Substitutions in an antibody Fv directed at a DUF211 domain-containing protein

The surface covered by the antibody Fv comprised an acidic helix, an arginine on another helix, and adjoining strands and loops rich in proline and histidine. It belonged to a DUF211 domain-containing protein from Pseudomonadota.

Target sequence: MIKLTRLVLDVLKPHQPNSYAFATRLAEVKPGLVVNLMVVEMDEHTHTIQLEIVGSDIPLDEIEDAINELGGSLHSIDEVQVENTTDDSSVGDA

Starting design: VH: QVQLVQSGAEVKKPGASVKVSCKAFGYTFTSYNMHWVRQAPGQGLEWVGWIVPKYGYTNYAQKFQGRVTMTRDTSISTAYMELSRLRSDDTAVYYCARQDIRNQYFGIWGQGTMVTVSS VL: DIQMTQSPSSVSASVGDRVTIACRASESIRKGLNWYQQRPGKAPQLLIYAASTLASGVPSRFSGSGSGTDFTLTINSLQPEDFATYYCQQSHDPFATFGGGTKLEIK

This is the structural model for those sequences.
Amino acid sequence: MIKLTRLVLDVLKPHQPNSYAFATRLAEVKPGLVVNLMVVEMDEHTHTIQLEIVGSDIPLDEIEDAINELGGSLHSIDEVQVENTTDDSSVGDA
Amino acid sequence: QVQLVQSGAEVKKPGASVKVSCKAFGYTFTSYNMHWVRQAPGQGLEWVGWIVPKYGYTNYAQKFQGRVTMTRDTSISTAYMELSRLRSDDTAVYYCARQDIRNQYFGIWGQGTMVTVSS
Amino acid sequence: DIQMTQSPSSVSASVGDRVTIACRASESIRKGLNWYQQRPGKAPQLLIYAASTLASGVPSRFSGSGSGTDFTLTINSLQPEDFATYYCQQSHDPFATFGGGTKLEIK
């Protein structure tokens, strides 16, 4: 089973929400996500940020939707880490 | 049938305020951002700002900072734009537009609300 | 702010003609360029997004091209319903900006 375990994203974020709220809302997409946000550059209306997202099965489409919903603009996916695991969820439930 | 329905035309005097409503039908209101765009008679489209309905975050064009307030009521799927200290050059049709979540275009527009500011 | 410059501001053409409208961004917006059609008295309608992708239901006589700073909208074989005003809009920066518009008039 191929699972997405780490992303690094280049995002243009508006001033609202602030960085803490932006990262918080992204972490709320799924339990177990770890979101690190670094401000790379500050412009008049926006910040260029780097997001690092780590998890056991990151829902990429939901992350992109959340970024857009928060008024951010995803400019590139700079790093992707995937894992080919035999860990079936039915095995893990016991 | 996704649709945005705006409140009716308004006539105001300079110095007054106007509040335009935009009611959403046929989709989950909190899943899409709502933008406001205006058009003065015979002129082009001018972007005013947007609201994130899920959380209420707002961002406004610099020209309107301090005069515009965008709000929403999620219980009735309605967005609002209030413009204060009206001037004659605020006379325009005001549109609400739903932003596509994936591709960021304005795919669904309200019918427009004419706001006339005359002394 | 990203400035969007459209040219020409108006064009006269006949049914069946081919028309090209240009849009230039003040800095690279990659493919983040949308085109809208507005008929008199109506709200704008999306024609093209991501520079070249036709919106659902848009006739194939419309096409878009470009990336970076220079973009074009082309209408092949104009129809009577195509006489309208056309706007470009950048979606690269969350603070949207529109071009000044191009009015397409019947000759």

All structures and effects on binding described here came from computational prediction, not from experiment. Residues were numbered sequentially along each chain, without an antibody numbering scheme. Each candidate was built on and compared with the best design so far, called the working design.

The first candidate combined heavy-chain K54R with light-chain H92Y. Lys54, in CDR-H2, formed a salt bridge with target Glu69, while His92, in CDR-L3, lay against target His75 and hydrogen-bonded through its backbone to that residue and Ser73. The pair ranked higher and was carried forward. Arg54 kept the salt bridge, and Tyr92 added a hydrogen bond to His75. Light-chain Pro94 also reached target Pro14 and Gly71, although some heavy-chain contacts lapsed. Neither substitution could be credited alone.

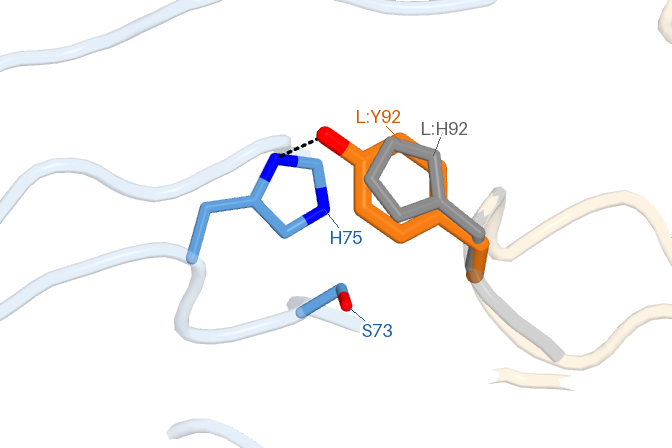
Light-chain H92Y beside target Ser73 and His75, with the old side chain in gray, the new one in orange and target residues in blue. The close-ups each come from a single predicted structure, whose polar contacts are dashed; the text goes by what most predictions agree on, which may be fewer bonds.

Heavy-chain Y57E replaced a CDR-H2 tyrosine that rested on target Pro17 and Leu70 and hydrogen-bonded to Arg25. The calculation strongly disfavored it. Glu57 could not be placed reliably. A carboxylate might in principle pair with Arg25, but it probably could not replace a ring covering nonpolar surface.

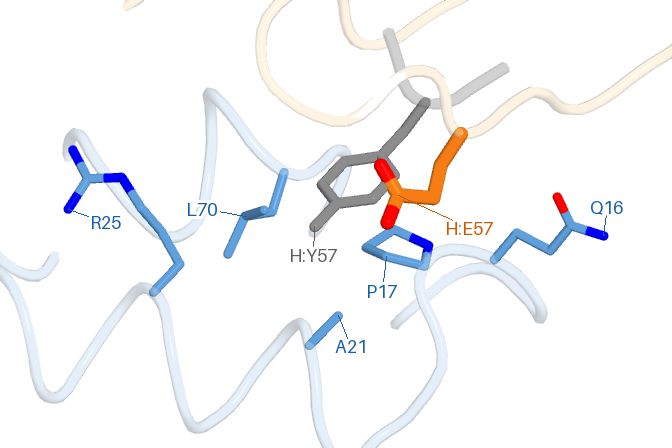
Heavy-chain Y57E with target Pro17, Arg25 and Leu70.

In the same loop, heavy-chain W50Y altered a tryptophan lying against target Pro14 and Gly71. This candidate ranked higher and became the working design. Tyr50 only grazed those residues, along with Gln16 and Leu70, but the backbone of heavy-chain Thr58 gained a hydrogen bond to target Gln16. The smaller ring may have let the loop settle more comfortably.

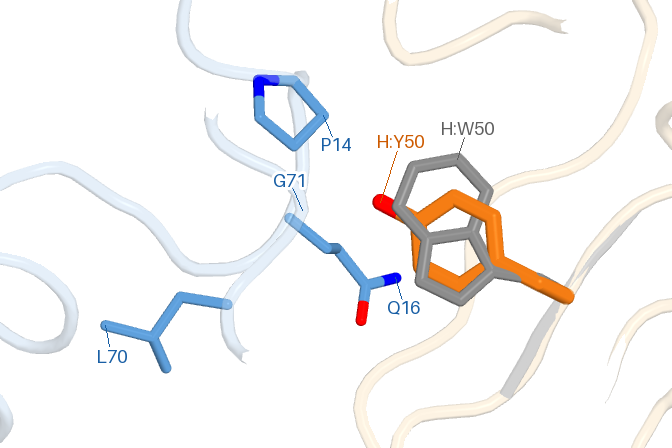
Heavy-chain W50Y among target Pro14, Gln16, Leu70 and Gly71.

Heavy-chain N59Y changed a CDR-H2 asparagine that touched target Pro14 and Gln16 and hydrogen-bonded to the Gln16 backbone. It ranked far lower. Tyr59 retained these interactions, and others appeared along the acidic helix, so the contacts did not explain the decline.

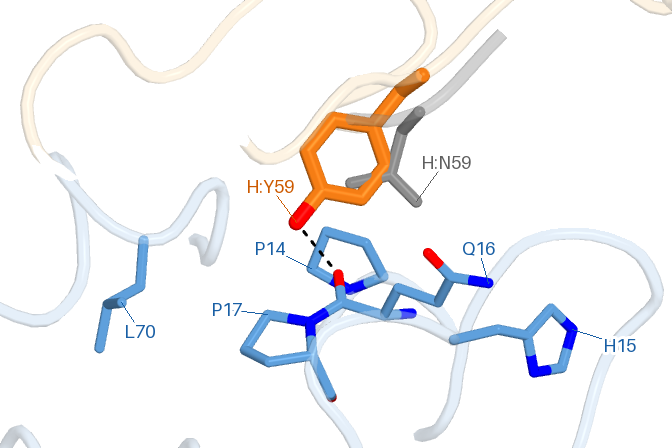
Heavy-chain N59Y near target Pro14, His15, Gln16 and Pro17.

Light-chain Y92F removed the hydroxyl from the tyrosine that engaged target Ser73 and His75. The ranking was essentially unchanged, and tyrosine stayed. Phe92 lost the hydrogen bonding to His75 but still leaned on it and kept the backbone bond to Ser73, suggesting that the lost bonds contributed little.

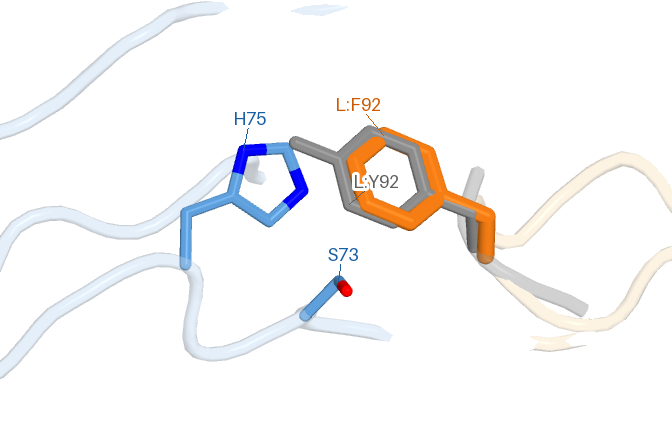
Light-chain Y92F with target Ser73 and His75.

Light-chain Y92H then returned that tyrosine, beside the same target residues, to the original histidine. The calculation showed no clear preference, and Tyr92 was again retained. His92 bonded to both Ser73 and His75 and remained against the latter. Any of these rings seemed adequate, which pointed indirectly to heavy-chain Arg54 as the source of the first gain.

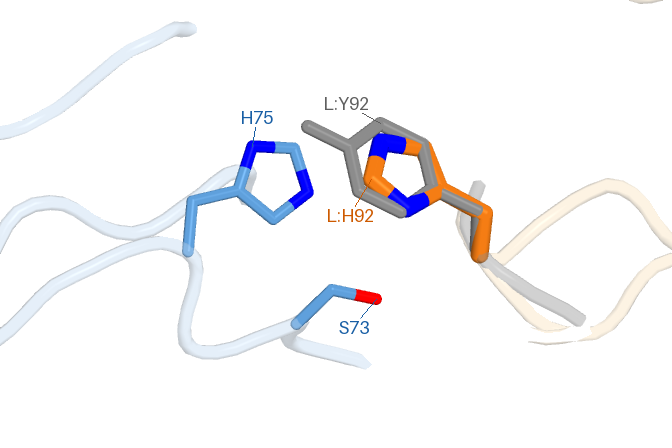
Light-chain Y92H with target Ser73 and His75.

In CDR-H3, heavy-chain Q104K replaced a glutamine whose contact was with target Asn68. The substitution was favored by the calculation and entered the working design. Lys104 stayed against Asn68 and formed hydrogen bonds to it, to Ser73 and to the Gly72 backbone. Its longer side chain probably delivered a charged donor to the oxygen atoms clustered at the end of the helix.

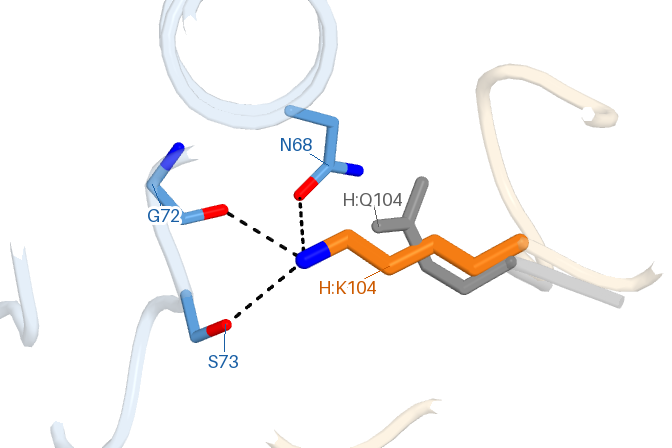
Heavy-chain Q104K beside target Asn68, Gly72 and Ser73.

Heavy-chain R102K was tried together with light-chain A96T. Arg102, in CDR-H3, formed a salt bridge with target Asp65, whereas Ala96, in CDR-L3, had no persistent contact with the target. This candidate ranked about level with the working design and was not adopted. Lys102 paired with both Asp61 and Asp65, and Thr96 remained unengaged. Either basic residue appeared to suit the acidic helix.

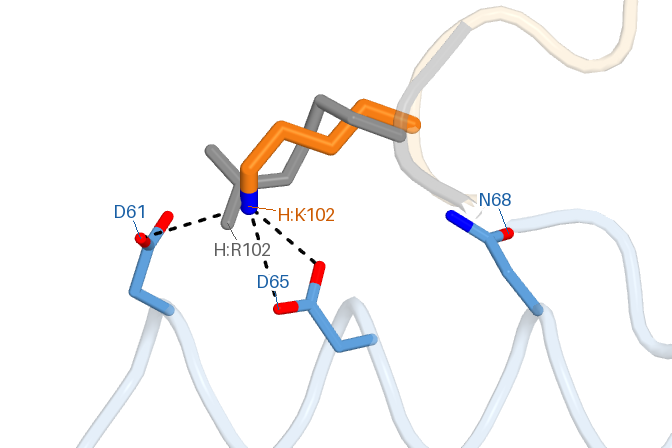
Heavy-chain R102K with target Asp61, Asp65 and Asn68.

Heavy-chain R102G removed the side chain that paired with target Asp65. The result ranked lower. Gly102 made only marginal contact with target Asn68. Loss of the charge pair was the likely cause, although glycine may also have loosened the loop.

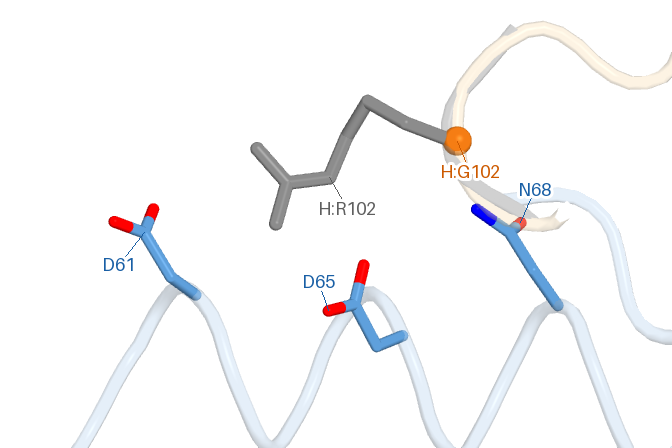
Heavy-chain R102G with target Asp61, Asp65 and Asn68.

Heavy-chain Y55H exchanged a CDR-H2 tyrosine that spanned target Arg25 and Leu70. The calculation disfavored the change. His55 still met Arg25 but no longer reached Leu70, so the smaller, more polar ring probably gave up useful hydrophobic contact.

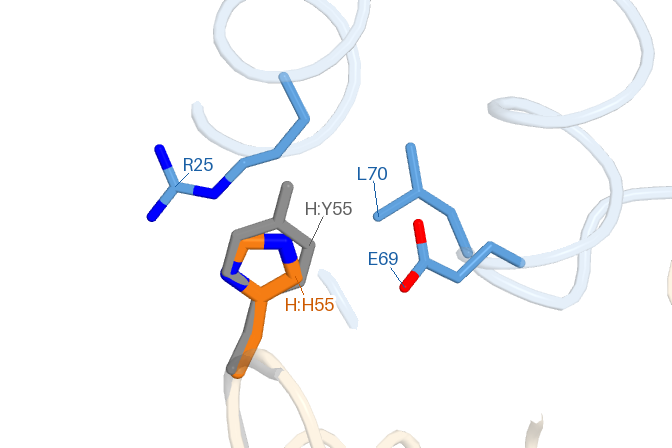
Heavy-chain Y55H near target Arg25, Glu69 and Leu70.

Another candidate joined the heavy-chain reversion R54K to light-chain D93L. Arg54 was paired with target Glu69, and Asp93, in CDR-L3, touched target Leu12. Together the substitutions ranked lower. Both new residues preserved those contacts, but heavy-chain Asn33 and Asn59 lost their packing against target Glu69 and Pro14, respectively, and heavy-chain Thr58 lost its bond to target Gln16. The heavy chain may have shifted, though neither substitution could be singled out.

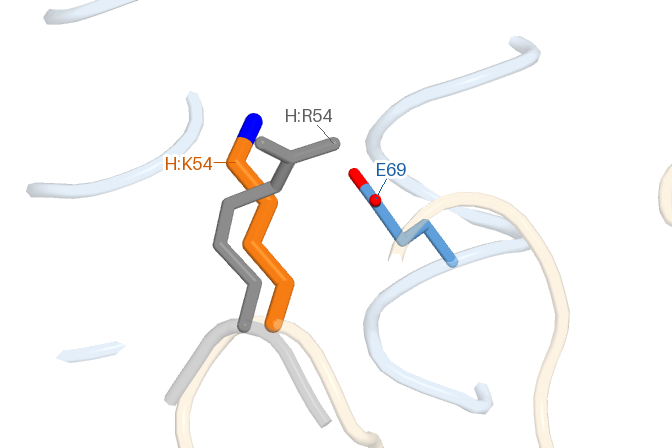
Heavy-chain R54K beside target Glu69.

Heavy-chain Y57N put a short amide in place of the tyrosine that now covered target Gln16, Pro17 and Leu70 and bonded to Arg25. A far lower ranking followed. Like glutamate before it, Asn57 had no dependable modelled position. Because a neutral replacement also fared badly, loss of the ring seemed a better explanation than charge.

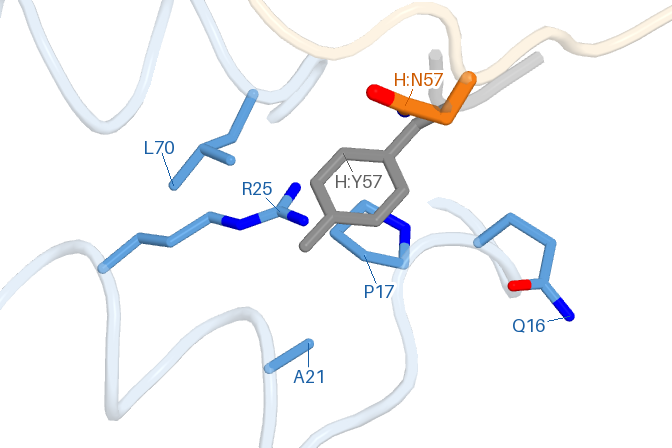
Heavy-chain Y57N with target Gln16, Pro17, Arg25 and Leu70.

Heavy-chain Y50R replaced the tyrosine that skimmed target Pro14, Gln16, Leu70 and Gly71. It was neither favored nor disfavored, and Tyr50 remained. Arg50 lightly brushed Pro14 and Gly71, while heavy-chain Asn59 lost its packing against target Gln16. The earlier gain here may therefore have owed more to removing the bulky tryptophan than to any interaction specific to tyrosine.

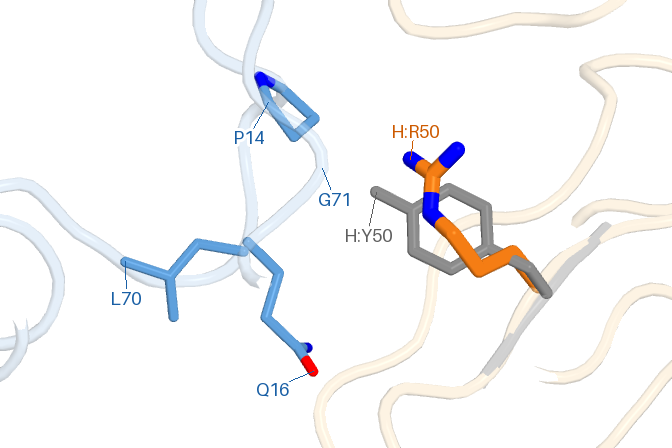
Heavy-chain Y50R among target Pro14, Gln16, Leu70 and Gly71.

In CDR-H1, heavy-chain N33H altered an asparagine that sat against target Glu69 and hydrogen-bonded to its backbone. This candidate was heavily disfavored by the calculation. His33 kept those contacts and added a bond to the target Asn68 backbone, while heavy-chain Arg102 gained interactions with target Asp61 and Glu64. These additions left the decline unexplained.

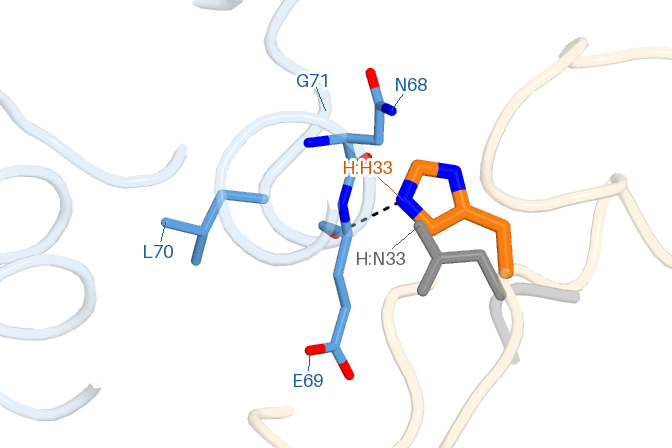
Heavy-chain N33H near target Asn68, Glu69, Leu70 and Gly71.

Heavy-chain Y55L placed an aliphatic side chain where tyrosine lay across target Arg25 and Leu70. It ranked lower than the working design. Leu55 scarcely reached Arg25, Glu69 or Leu70. Heavy-chain Tyr57 and Thr58 lost their hydrogen bonds to the target, and heavy-chain Arg54 lost its packing against Glu69 and approached the like-charged Arg25. Together with the histidine result, this suggested that a large ring both covered the site and supported its neighbors.

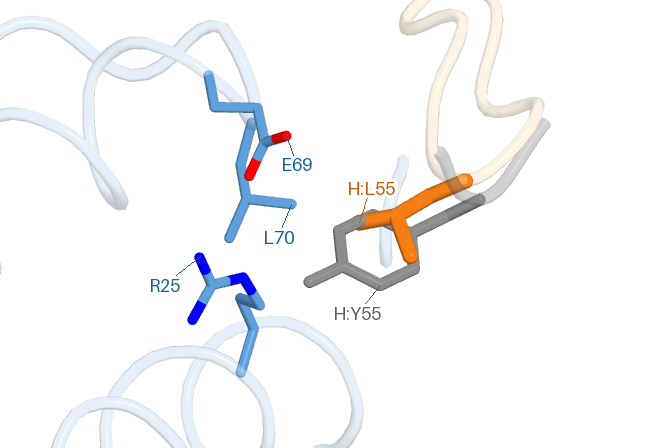
Heavy-chain Y55L near target Arg25, Glu69 and Leu70.

The best design overall carried heavy-chain W50Y, K54R and Q104K with light-chain H92Y. It ranked far higher than the starting design, and its interface was predicted with confidence.

Final design: VH: QVQLVQSGAEVKKPGASVKVSCKAFGYTFTSYNMHWVRQAPGQGLEWVGYIVPRYGYTNYAQKFQGRVTMTRDTSISTAYMELSRLRSDDTAVYYCARQDIRNKYFGIWGQGTMVTVSS VL: DIQMTQSPSSVSASVGDRVTIACRASESIRKGLNWYQQRPGKAPQLLIYAASTLASGVPSRFSGSGSGTDFTLTINSLQPEDFATYYCQQSYDPFATFGGGTKLEIK

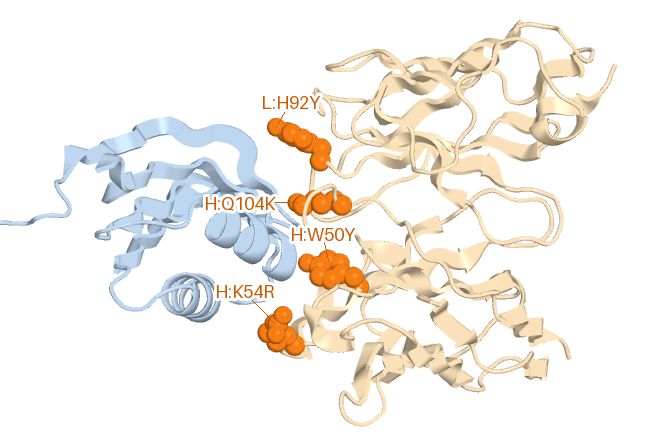
The final complex, with the target in pale blue, the binder in pale orange and side chains that differ from the start as orange spheres.

Taken together, the predictions favored a binder that met the target's acidic helix with positive charge and covered the neighboring surface with aromatic rings. On the heavy chain, this meant Arg54 opposite target Glu69, a basic residue at position 102 opposite Asp65, and Lys104 donating hydrogen bonds to target Asn68, Gly72 and Ser73. It also meant tyrosines at positions 55 and, especially, 57, lying over target Arg25 and Leu70. Heavy-chain position 50 accepted tyrosine or arginine, and light-chain position 92 accepted tyrosine, phenylalanine or histidine against target His75. The predictions disfavored shrinking heavy-chain Tyr55 or Tyr57, stripping the side chain from position 102, retaining tryptophan at 50, and placing the larger rings tried at Asn33 and Asn59, even though those rings brought additional modelled contacts.